The target is the YdaS antitoxin of the YdaST toxin-antitoxin system, from Hyphomicrobiales.

Target sequence: MLRMTRAELHELVWSKPMTEIARLYGVRDQHVAQACDAHEIARPRPGHWQKVEHGKSVETAALDNKNHSPEAIIIIEPAVGRPGRLQWGDEDDAAKRRAA

The starting binder is an antibody Fv, with VH called HC and VL called LC, each numbered sequentially from its first residue: VH: EVQLLESGGGLVQPGGSLRLSCAASGFTFSDYAMSWVRQAPGKGLEWVSAISGSGGITYYADSVKGRFTISRDNSKNTLYLQMNSLRAEDTAVYYCVKDLLPVLAYHHVGFASWGRGTTVTVSS VL: QSVLTQPPSVSEAPGQRVTIACSGSSSNIGDGLVSWYQQLPGKAPTLLIYYNDDRASGVSDRFSGSKSGTSASLAISGLQSEDEADYYCAASDFSLREAVFGGGTKVTVL

Predicted starting complex, target first:
């Protein structure tokens, strides 16, 4: 199971597209989105990553801590039947660059 | 190839300060959490501190909390450790470490790449 | 005072199998993932095993990891003189909010 703080999930979803998060952590992107919604973590709107790709200015939505602590623990279940484990090291970086 | 090169170690008196640096290359620096891990002479490994890929989230071992500050400059591909109020028990080789993941989540997966270390000696 | 407990040393003849135990608790190994590191004399550690049982790139299949309950184990089969090193287990500790290491195990090839 993937466990992180609410602050960590906020940073993660604003650093990478949901599909990449799902691949890296072995989770379903819809479960990541559901966890964000359940813990009041704003998510990038449609078109956000296209703006980033084209070098446009973007704003990260702040983490609203009114109802949830940034230290609250979020648990996301592994994707059932998802193939592969995380790749790492030089080969991981090279594969990422080729895929991009 | 991932390369991590630590610097800034040396001999310092108790109560003194040092700033360690780690120059990173061979990967997209801002995509990965980074850690400092230390090893006292003849002893095992001890995790010291971690910082998320963006630099927005930091963690510290209780033994260094309040005295050490981890930071990063993603425009220079450099990780830092500011060490204040140094004690004899901080004497160690300090390793710069790249994590497998962008944030150091509770499910820490592995310390993927290690530098060669820089030596800090705290002695009267 | 390592959070994770390892035997200080193990030894075996060349070609034999050694295992290294790593004992933790429900707040670390029990709910978490285990990684293993090899440290050759005078060198920095290198990652051997992550995700409990996945070998890092370039690591011989003579190395294998496993986890059961709050304990993990590293096995080295076909022991060779090159395997003489210190070996460390690591995991996250969810109670401490830290990464934690075992105390290390020196492997000696007789």
């Amino acid at each position: 199971m993937l466990r992180m703080t609410r602050a960590e999930l906020h940073e993660l979803v604003w650093s990478k597209p949901m599909t990449e998060i799902a691949r890296l952590y072995g989770v379903r992107d819809q479960h990541v989105a559901q966890a964000c919604d359940a813990h009041e973590i704003a998510r990038p709107r449609p078109g956000h990553w296209q703006k980033v790709e084209h070098g446009k200015s973007v704003e990260t939505a702040a983490l609203d801590n009114k109802n949830h602590s940034p230290e609250a623990i979020i648990i996301i279940e592994p994707a059932v039947g998802r193939p592969g484990r995380l790749q790492w090291g030089d080969e991981d970086d090279a594969a990422k660059r080729r895929a991009a | 190839e991932v390369q991590l090169l630590e610097s800034g170690g040396g001999l310092v008196q108790p109560g003194g300060s040092l700033r360690l640096s780690c120059a990173a290359s061979g990967f997209t620096f801002s995509d990965y959490a980074m850690s400092w891990v230390r090893q006292a002479p003849g002893k095992g490994l001890e995790w010291v501190s971690a910082i998320s890929g963006s630099g927005g989230i930091t963690y510290y071992a209780d033994s260094v909390k309040g005295r050490f500050t981890i930071s990063r400059d993603n425009s220079k591909n450099t990780l830092y450790l500011q060490m204040n109020s140094l004690r004899a028990e901080d004497t160690a080789v300090y390793y710069c470490v790249k994590d497998l993941l962008p944030v150091l989540a509770y499910h820490h997966v592995g310390f993927a790449s290690w530098g060669r270390g820089t030596t800090v000696t705290v002695s009267s | 005072q390592s959070v994770l407990t390892q035997p200080p040393s193990v030894s075996e003849a060349p070609g034999q199998r050694v295992t290294i135990a790593c004992s933790g608790s429900s707040s670390n190994i029990g709910d978490g993932l285990v990684s293993w590191y090899q440290q050759l004399p005078g060198k920095a550690p290198t990652l051997l095993i992550y995700y409990n049982d996945d070998r890092a790139s370039g690591v011989s299949d003579r190395f294998s990891g496993s986890k059961s309950g709050t304990s993990a184990s590293l096995a080295i089969s076909g022991l060779q003189s090159e395997d003489e090193a210190d070996y460390y287990c690591a995991a996250s500790d969810f109670s401490l909010r830290e990464a934690v290491f075992g105390g290390g195990t020196k492997v000696t090839v007789l």

Every structure and every outcome here is computed; nothing has been measured at the bench.

## Trial 1: CDR-H2 and CDR-H3

The edit is HC Ile57Val + HC Leu101Pro, and by the model it is far less likely to bind than the parent. In the parent, Ile57 rests against the target's Ala7 and Glu8, while Leu101 covers Tyr25 and Leu86. The model gives no trustworthy placement for the variant, so its new contacts can't be read. Proline restricts the backbone and is smaller than leucine, which may unsettle the loop, but the two changes aren't separated. The parent stays.

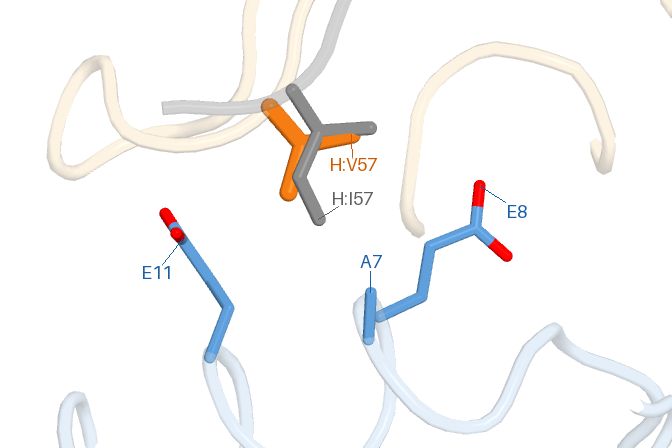
HC Ile57Val beside target residues Ala7, Glu8 and Glu11, with the old side chain gray, the new one orange and the target blue. Throughout, dashed lines are the polar contacts of just the one model drawn; the text goes by what most predictions agree on, which may be fewer bonds.

## Trial 2: CDR-H3 and CDR-L2

Next comes HC Leu104Ser + LC Tyr51Phe, which underperforms the parent in silico. Leu104 only grazes target Glu8, whereas LC Tyr51 lies against Arg85 and Leu86. Phenylalanine keeps the ring and drops the hydroxyl, so one possible cost is lost polarity. The variant's pose is too uncertain to test that idea, and the parent is kept.

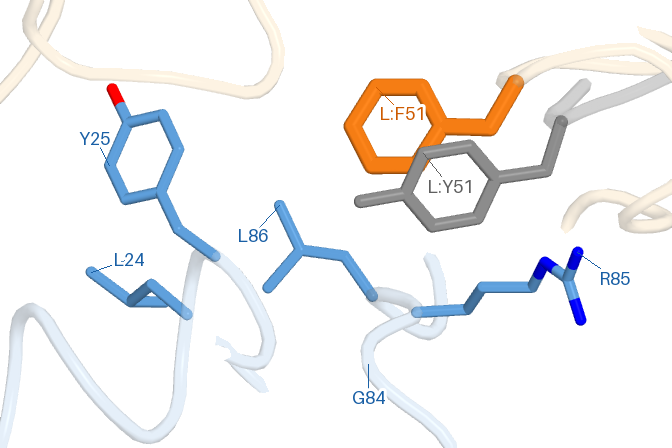
LC Tyr51Phe near target residues Leu24, Tyr25, Gly84, Arg85 and Leu86.

## Trial 3: CDR-H3 and CDR-L3

HC Pro102Gln + LC Arg97Ser is predicted to be severely damaging. The parent's Pro102 sits on the target's Lys16, and LC Arg97 forms a salt bridge with Glu71. Serine carries no charge, so that salt bridge can't survive, which probably contributes. How much belongs to glutamine is unknown, because the model doesn't settle on a binding arrangement. The parent is unchanged.

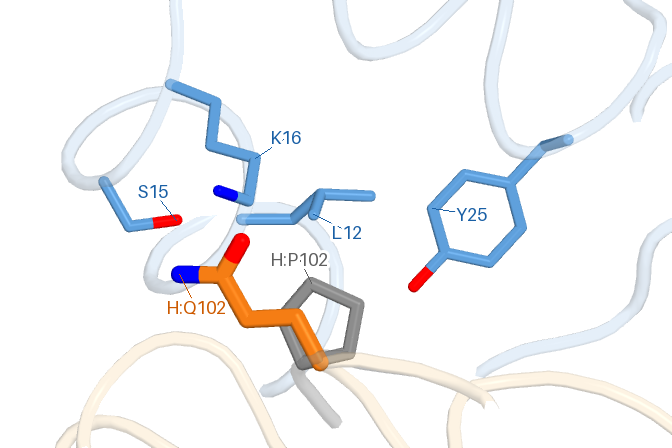
HC Pro102Gln laid onto the earlier pose, with target residues Leu12, Ser15, Lys16 and Tyr25.

## Trial 4: CDR-H1, CDR-H3 and LC framework

With HC Thr28Val + HC Leu101Trp + LC Tyr50Glu, the design is less likely to bind, by the model. Thr28 has no lasting target contact. Leu101 covers Tyr25 and Leu86, and the side chain of LC Tyr50 hydrogen-bonds to the backbone of Leu86. Tryptophan is much bulkier than leucine and may not fit the same space. Without a dependable pose, blame can't be divided among the three changes, and the parent remains.

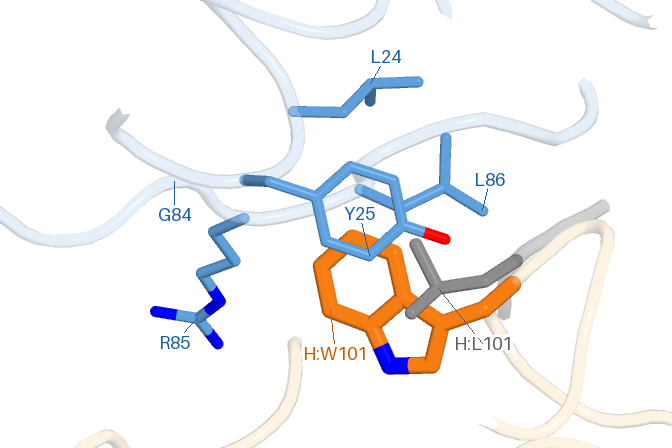
HC Leu101Trp near target residues Leu24, Tyr25, Gly84, Arg85 and Leu86.

## Trial 5: CDR-H3 and CDR-L3

Now HC His107Val + LC Phe94Leu: it underperforms the parent by a wide margin in silico. His107 makes no steady contact, but LC Phe94 stacks its bulk on target Arg3. Leucine is greasy without being aromatic, and an aromatic face may suit the charged arginine better. The variant's interface is unresolved, so this stays an inference, and the parent holds.

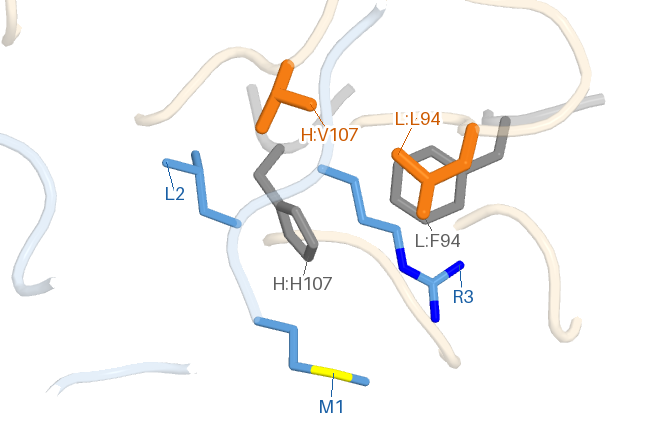
HC His107Val and LC Phe94Leu laid onto the earlier pose, with target residues Met1, Leu2 and Arg3.

## Trial 6: CDR-L1 and CDR-L2

LC Asp31Gln + LC Tyr51Met is predicted to be tolerated, landing about level with the parent. Asp31 has a salt bridge with target Arg3; neutral Gln31 replaces it with a hydrogen bond. Met51 still packs against Arg85 and Leu86, as Tyr51 did. The pose shifts, and HC Val103 picks up contact with Glu8. Retained contacts probably explain the small effect. With no gain, neither change is carried forward.

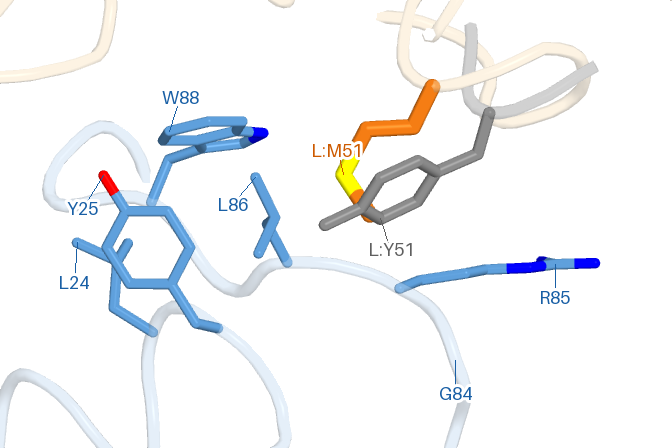
LC Tyr51Met near target residues Leu24, Tyr25, Gly84, Arg85, Leu86 and Trp88.

## Trial 7: CDR-H3

The edit HC Pro102Asp + HC Gly110Pro is predicted to be strongly damaging. Pro102 rests on Lys16 of the target, and Gly110 touches nothing steadily. Charge alone would favor an aspartate near that lysine, so the contacts don't explain the result. Replacing flexible glycine with rigid proline may disturb the loop, though no reliable pose confirms it. The parent carries on.

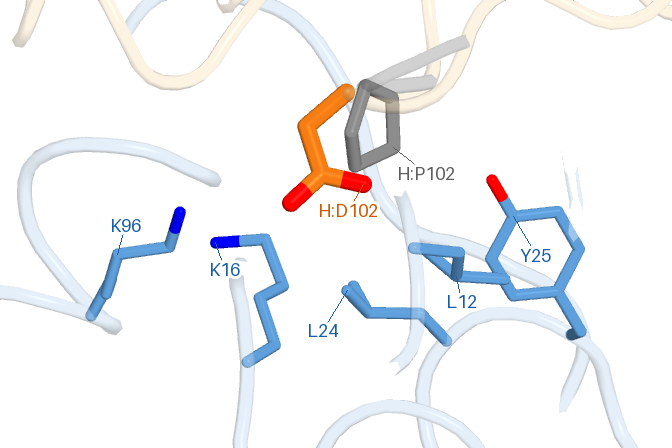
HC Pro102Asp laid onto the earlier pose, with target residues Leu12, Lys16, Leu24, Tyr25 and Lys96.

## Trial 8: CDR-H2 and CDR-L2

HC Ile57Ser + LC Asn52Val is far less likely to bind, by the model. Ile57 supplies hydrophobic packing on target Ala7 and Glu8; LC Asn52 has no steady partner. Serine is small and polar, so it likely can't replace isoleucine's bulk. The variant's contacts are too uncertain to list, and the valine's share is unknown. The parent stands.

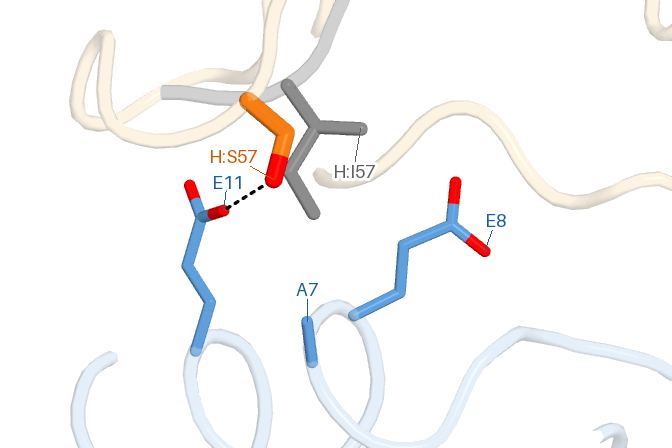
HC Ile57Ser beside target residues Ala7, Glu8 and Glu11.

## Trial 9: CDR-H1, CDR-H2 and CDR-L2

Three changes arrive together, HC Phe27Arg + HC Ile57Lys + LC Tyr51Trp, and the combination underperforms heavily in silico. Phe27 has no steady contact, Ile57 packs on Ala7 and Glu8, and LC Tyr51 packs on Arg85 and Leu86. A lysine near the target's Glu8 has suitable charge, yet that doesn't rescue the design; lost hydrophobic packing may matter more. The pose is unclear, and the parent is retained.

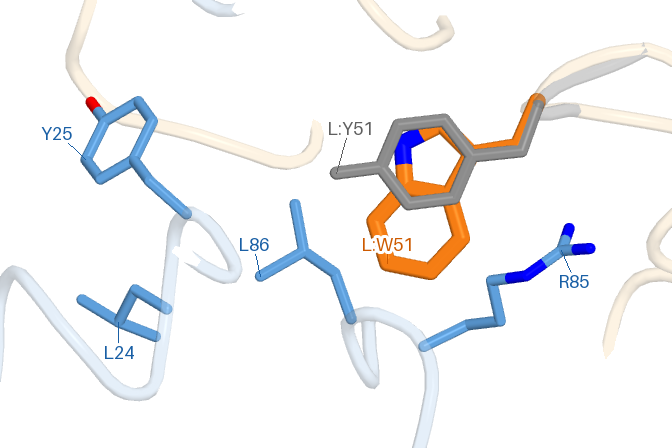
LC Tyr51Trp laid onto the earlier pose, with target residues Leu24, Tyr25, Arg85 and Leu86.

## Trial 10: CDR-H3 and CDR-L3

HC Ala105Leu + LC Phe94Trp is predicted to be advantageous, and both changes enter the new parent. Trp94 keeps the packing on target Arg3, perhaps helped by its larger aromatic surface. Residue 105 makes only slight contact before and after, first with Arg3 and Glu8, then with Glu8 alone. As the pose shifts, the LC Tyr51 side chain gains a hydrogen bond to the backbone of Leu24, while HC Tyr106 loses its packing on Met4. The gain belongs to the pair.

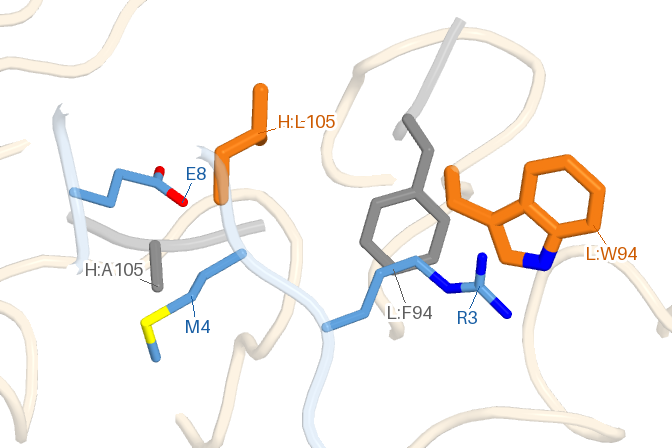
HC Ala105Leu and LC Phe94Trp near target residues Arg3, Met4 and Glu8.

## Trial 11: CDR-H2

Against this parent, HC Ser54Gln + HC Tyr59Phe is predicted to be severely damaging. Ser54 hydrogen-bonds to target Glu11 through both backbone and side chain; Tyr59 hydrogen-bonds to Glu8 and packs on it. Phenylalanine lacks the hydroxyl needed for that bond, a likely part of the loss. The longer glutamine may also contribute, but the pose can't be trusted on this. The parent is kept.

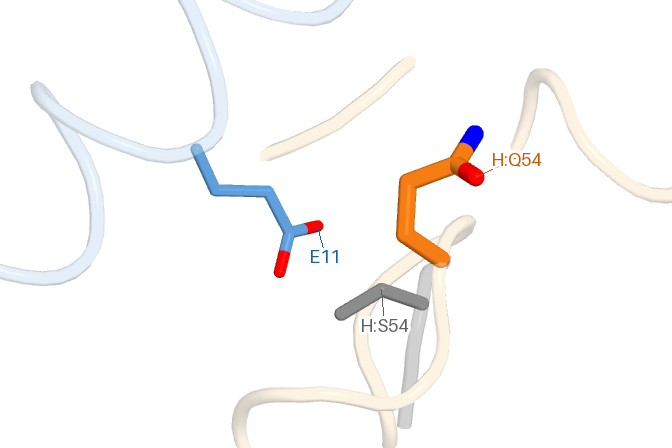
HC Ser54Gln beside target residue Glu11.

## Trial 12: CDR-H1, CDR-H3 and CDR-L2

HC Phe27Val + HC Leu105Ala + LC Asn52Lys outperforms the parent in silico, so all three changes are adopted, and position 105 returns to its starting alanine. Ala105 now packs on target Tyr25, and Tyr106 regains Met4 as the pose shifts. The smaller side chain may let the loop sit closer. Residue 27 lacks steady contact either way. LC Lys52 lies near Arg82, a like-charge pairing that doesn't explain the improvement.

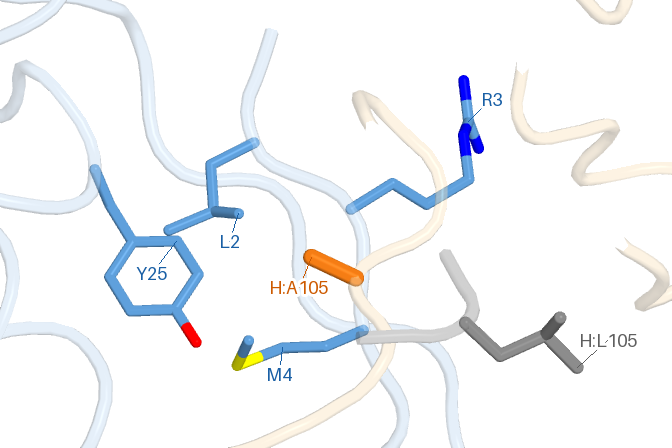
HC Leu105Ala, with the old binder laid onto the new pose, near target residues Leu2, Arg3, Met4 and Tyr25.

## Trial 13: CDR-H2 and CDR-L2

HC Tyr59Arg + LC Tyr51Trp is far less likely to bind, by the model. Tyr59 both hydrogen-bonds to and packs on target Glu8. The LC Tyr51 side chain hydrogen-bonds to the backbone of Leu24 and packs on Leu86. Arginine has the opposite charge to Glu8, but that attraction evidently isn't enough here; the lost aromatic ring may be the cost. No clear pose emerges, and the parent is unchanged.

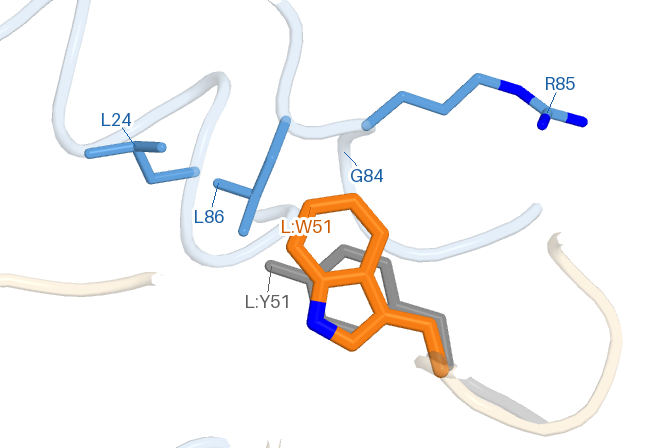
LC Tyr51Trp laid onto the earlier pose, with target residues Leu24, Gly84, Arg85 and Leu86.

## Trial 14: CDR-H1 and CDR-H2

The edit HC Tyr32Met + HC Gly55Pro underperforms by a large margin in silico. Tyr32's light touch on target Asp92 disappears. Pro55 does pack on Glu11, which Gly55 merely brushed, and LC Leu33 gains Leu86. However, the neighboring Ser54 loses its side-chain hydrogen bond to Glu11. Rigid proline may have displaced it, though that seems a modest loss for so large a drop. The parent stays.

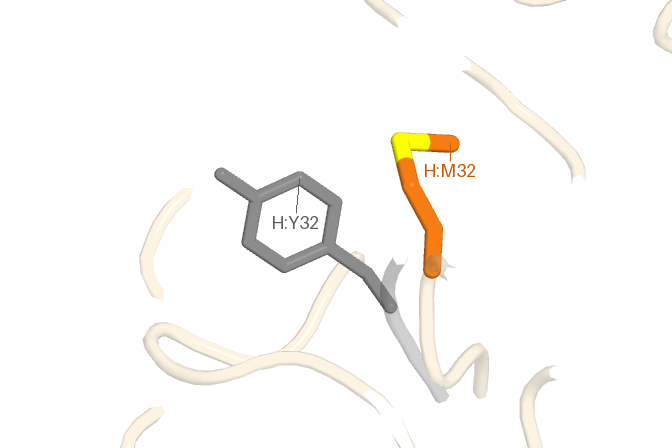
HC Tyr32Met, with the old binder laid onto the new pose and no target residue close enough to be drawn.

## Trial 15: CDR-H1, CDR-H3 and CDR-L1

HC Tyr32Asp + HC Pro102Ile + LC Asp31Glu is predicted to be strongly damaging. In this parent, Pro102 packs on target Leu12, Lys16 and Tyr25, Tyr32 brushes Asp92, and LC Asp31 holds a salt bridge with Arg3. Asp32 would bring a negative charge toward Asp92, a plausible penalty. Ile102 stays hydrophobic and Glu31 stays acidic, yet neither saves the design. The variant's contacts are unresolved, and nothing is carried over.

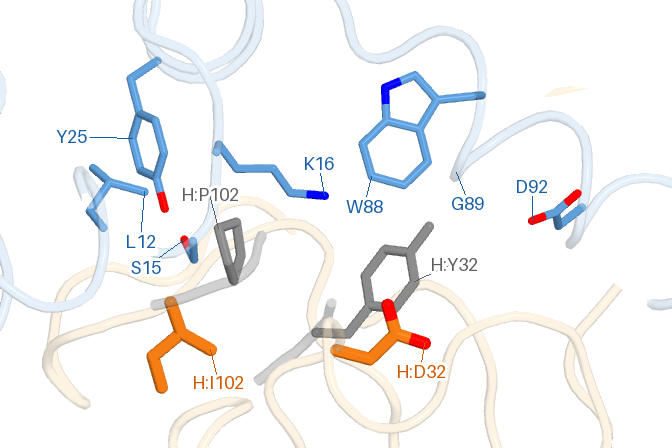
HC Pro102Ile and Tyr32Asp laid onto the earlier pose, with target residues Leu12, Ser15, Lys16, Tyr25, Trp88, Gly89 and Asp92.

## Trial 16: CDR-H2 and CDR-L2

HC Ser54Lys + LC Asp53Tyr is more likely to bind than the parent, by the model, and both changes are carried forward. Lys54 keeps the backbone hydrogen bond to target Glu11 and packs on Glu11 and Ser15; its positive charge probably suits that glutamate. LC Tyr53 trades Asp53's salt bridge with Arg82 for packing on Asp92, Ala94 and Arg97. The shifted pose adds a Gly56 backbone hydrogen bond to Glu11 and Val103 packing on Met4. It gives up His107 packing on Tyr25 and LC Tyr51's bond to Leu24. The pair shares the credit.

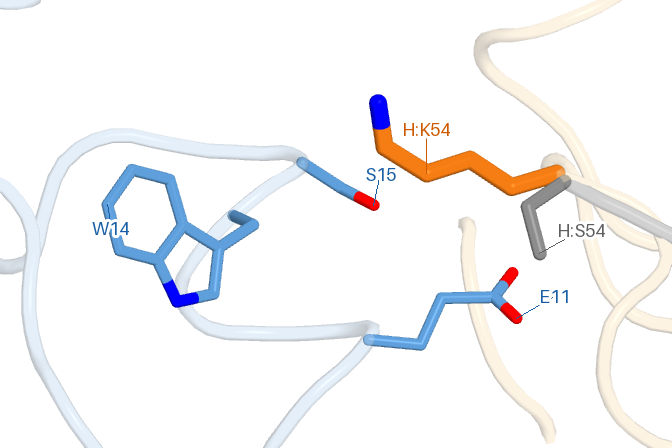
HC Ser54Lys, with the old binder laid onto the new pose, near target residues Glu11, Trp14 and Ser15.

## Trial 17: CDR-H3 and CDR-L2

HC Leu101His + HC Ala105Pro + LC Lys52Asp is predicted to be severely damaging against the current parent. His101 hydrogen-bonds to target Tyr25 and packs on it, but loses Leu24. Pro105 loses Tyr25, and Asp52 drops light contacts with Gln87, Trp88, Gly89 and Glu91. Pro102 also leaves Lys16 and Tyr25. Val103 gains Ser15 and Lys16 but loses Met4, and Leu104 gains Glu8. Reduced hydrophobic cover around Tyr25 may outweigh the new contacts. The parent is retained.

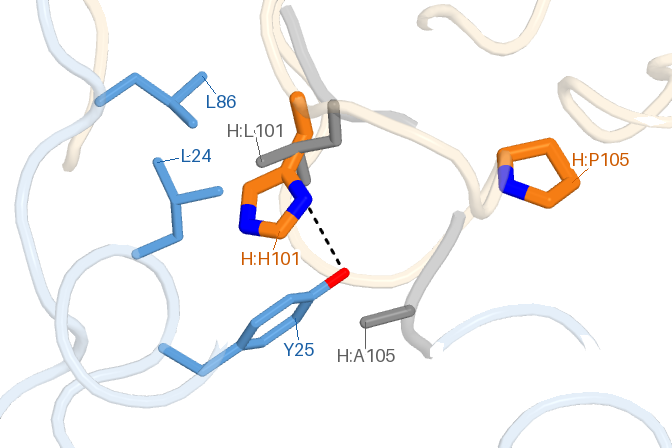
HC Leu101His and Ala105Pro, with the old binder laid onto the new pose, near target residues Leu24, Tyr25 and Leu86.

## The final design

The overall best is the parent left by trial 16. It differs from the start by HC Phe27Val + HC Ser54Lys + LC Asn52Lys + LC Asp53Tyr + LC Phe94Trp, and is far more likely to bind than the start, by the model.

Final binder: VH: EVQLLESGGGLVQPGGSLRLSCAASGVTFSDYAMSWVRQAPGKGLEWVSAISGKGGITYYADSVKGRFTISRDNSKNTLYLQMNSLRAEDTAVYYCVKDLLPVLAYHHVGFASWGRGTTVTVSS VL: QSVLTQPPSVSEAPGQRVTIACSGSSSNIGDGLVSWYQQLPGKAPTLLIYYKYDRASGVSDRFSGSKSGTSASLAISGLQSEDEADYYCAASDWSLREAVFGGGTKVTVL

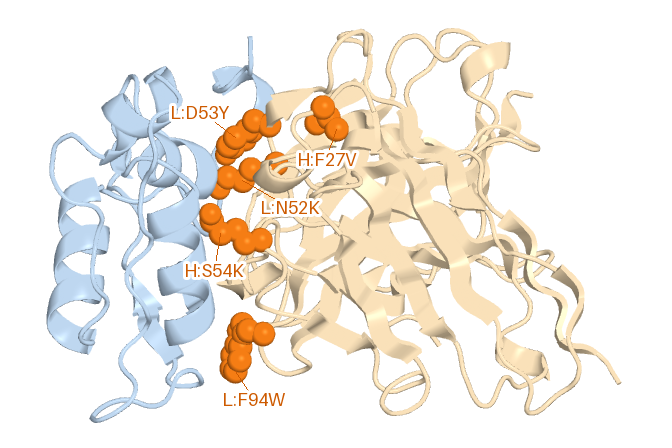
The whole final complex, with the target pale blue, the binder pale orange and the side chains changed from the start shown as orange spheres.

## What this target wants from a binder

The predictions favor a CDR-H2 that serves the target's acidic Glu8 and Glu11. Keep Ile57 for hydrophobic packing: valine, serine and lysine all appear in losing combinations. Keep Tyr59, which offers both a ring and a hydroxyl; phenylalanine and arginine fare badly in company. At position 54, lysine looks promising and glutamine doesn't, though neither was tried alone.

In CDR-H3, the predictions favor Leu101, Pro102 and a small Ala105 around Lys16, Leu24 and Tyr25. Every combination replacing Leu101 or Pro102 loses, and so does the one placing proline at 105. Tyr106 covers Arg3, Met4 and Thr5 and was never edited.

On the light chain, an aromatic residue at 94 suits Arg3, with tryptophan in a winning pair and leucine in a losing one. Asp31 adds a salt bridge to Arg3, although glutamine was tolerated beside Tyr51Met. Tyr53 offers packing on Asp92, Ala94 and Arg97. At position 51, methionine was tolerated, while both combinations with tryptophan lost heavily.

Avoid trading hydrophobic packing for charge alone, and be wary of proline in the binding loops. Since every trial combined edits, these preferences are best tested one change at a time.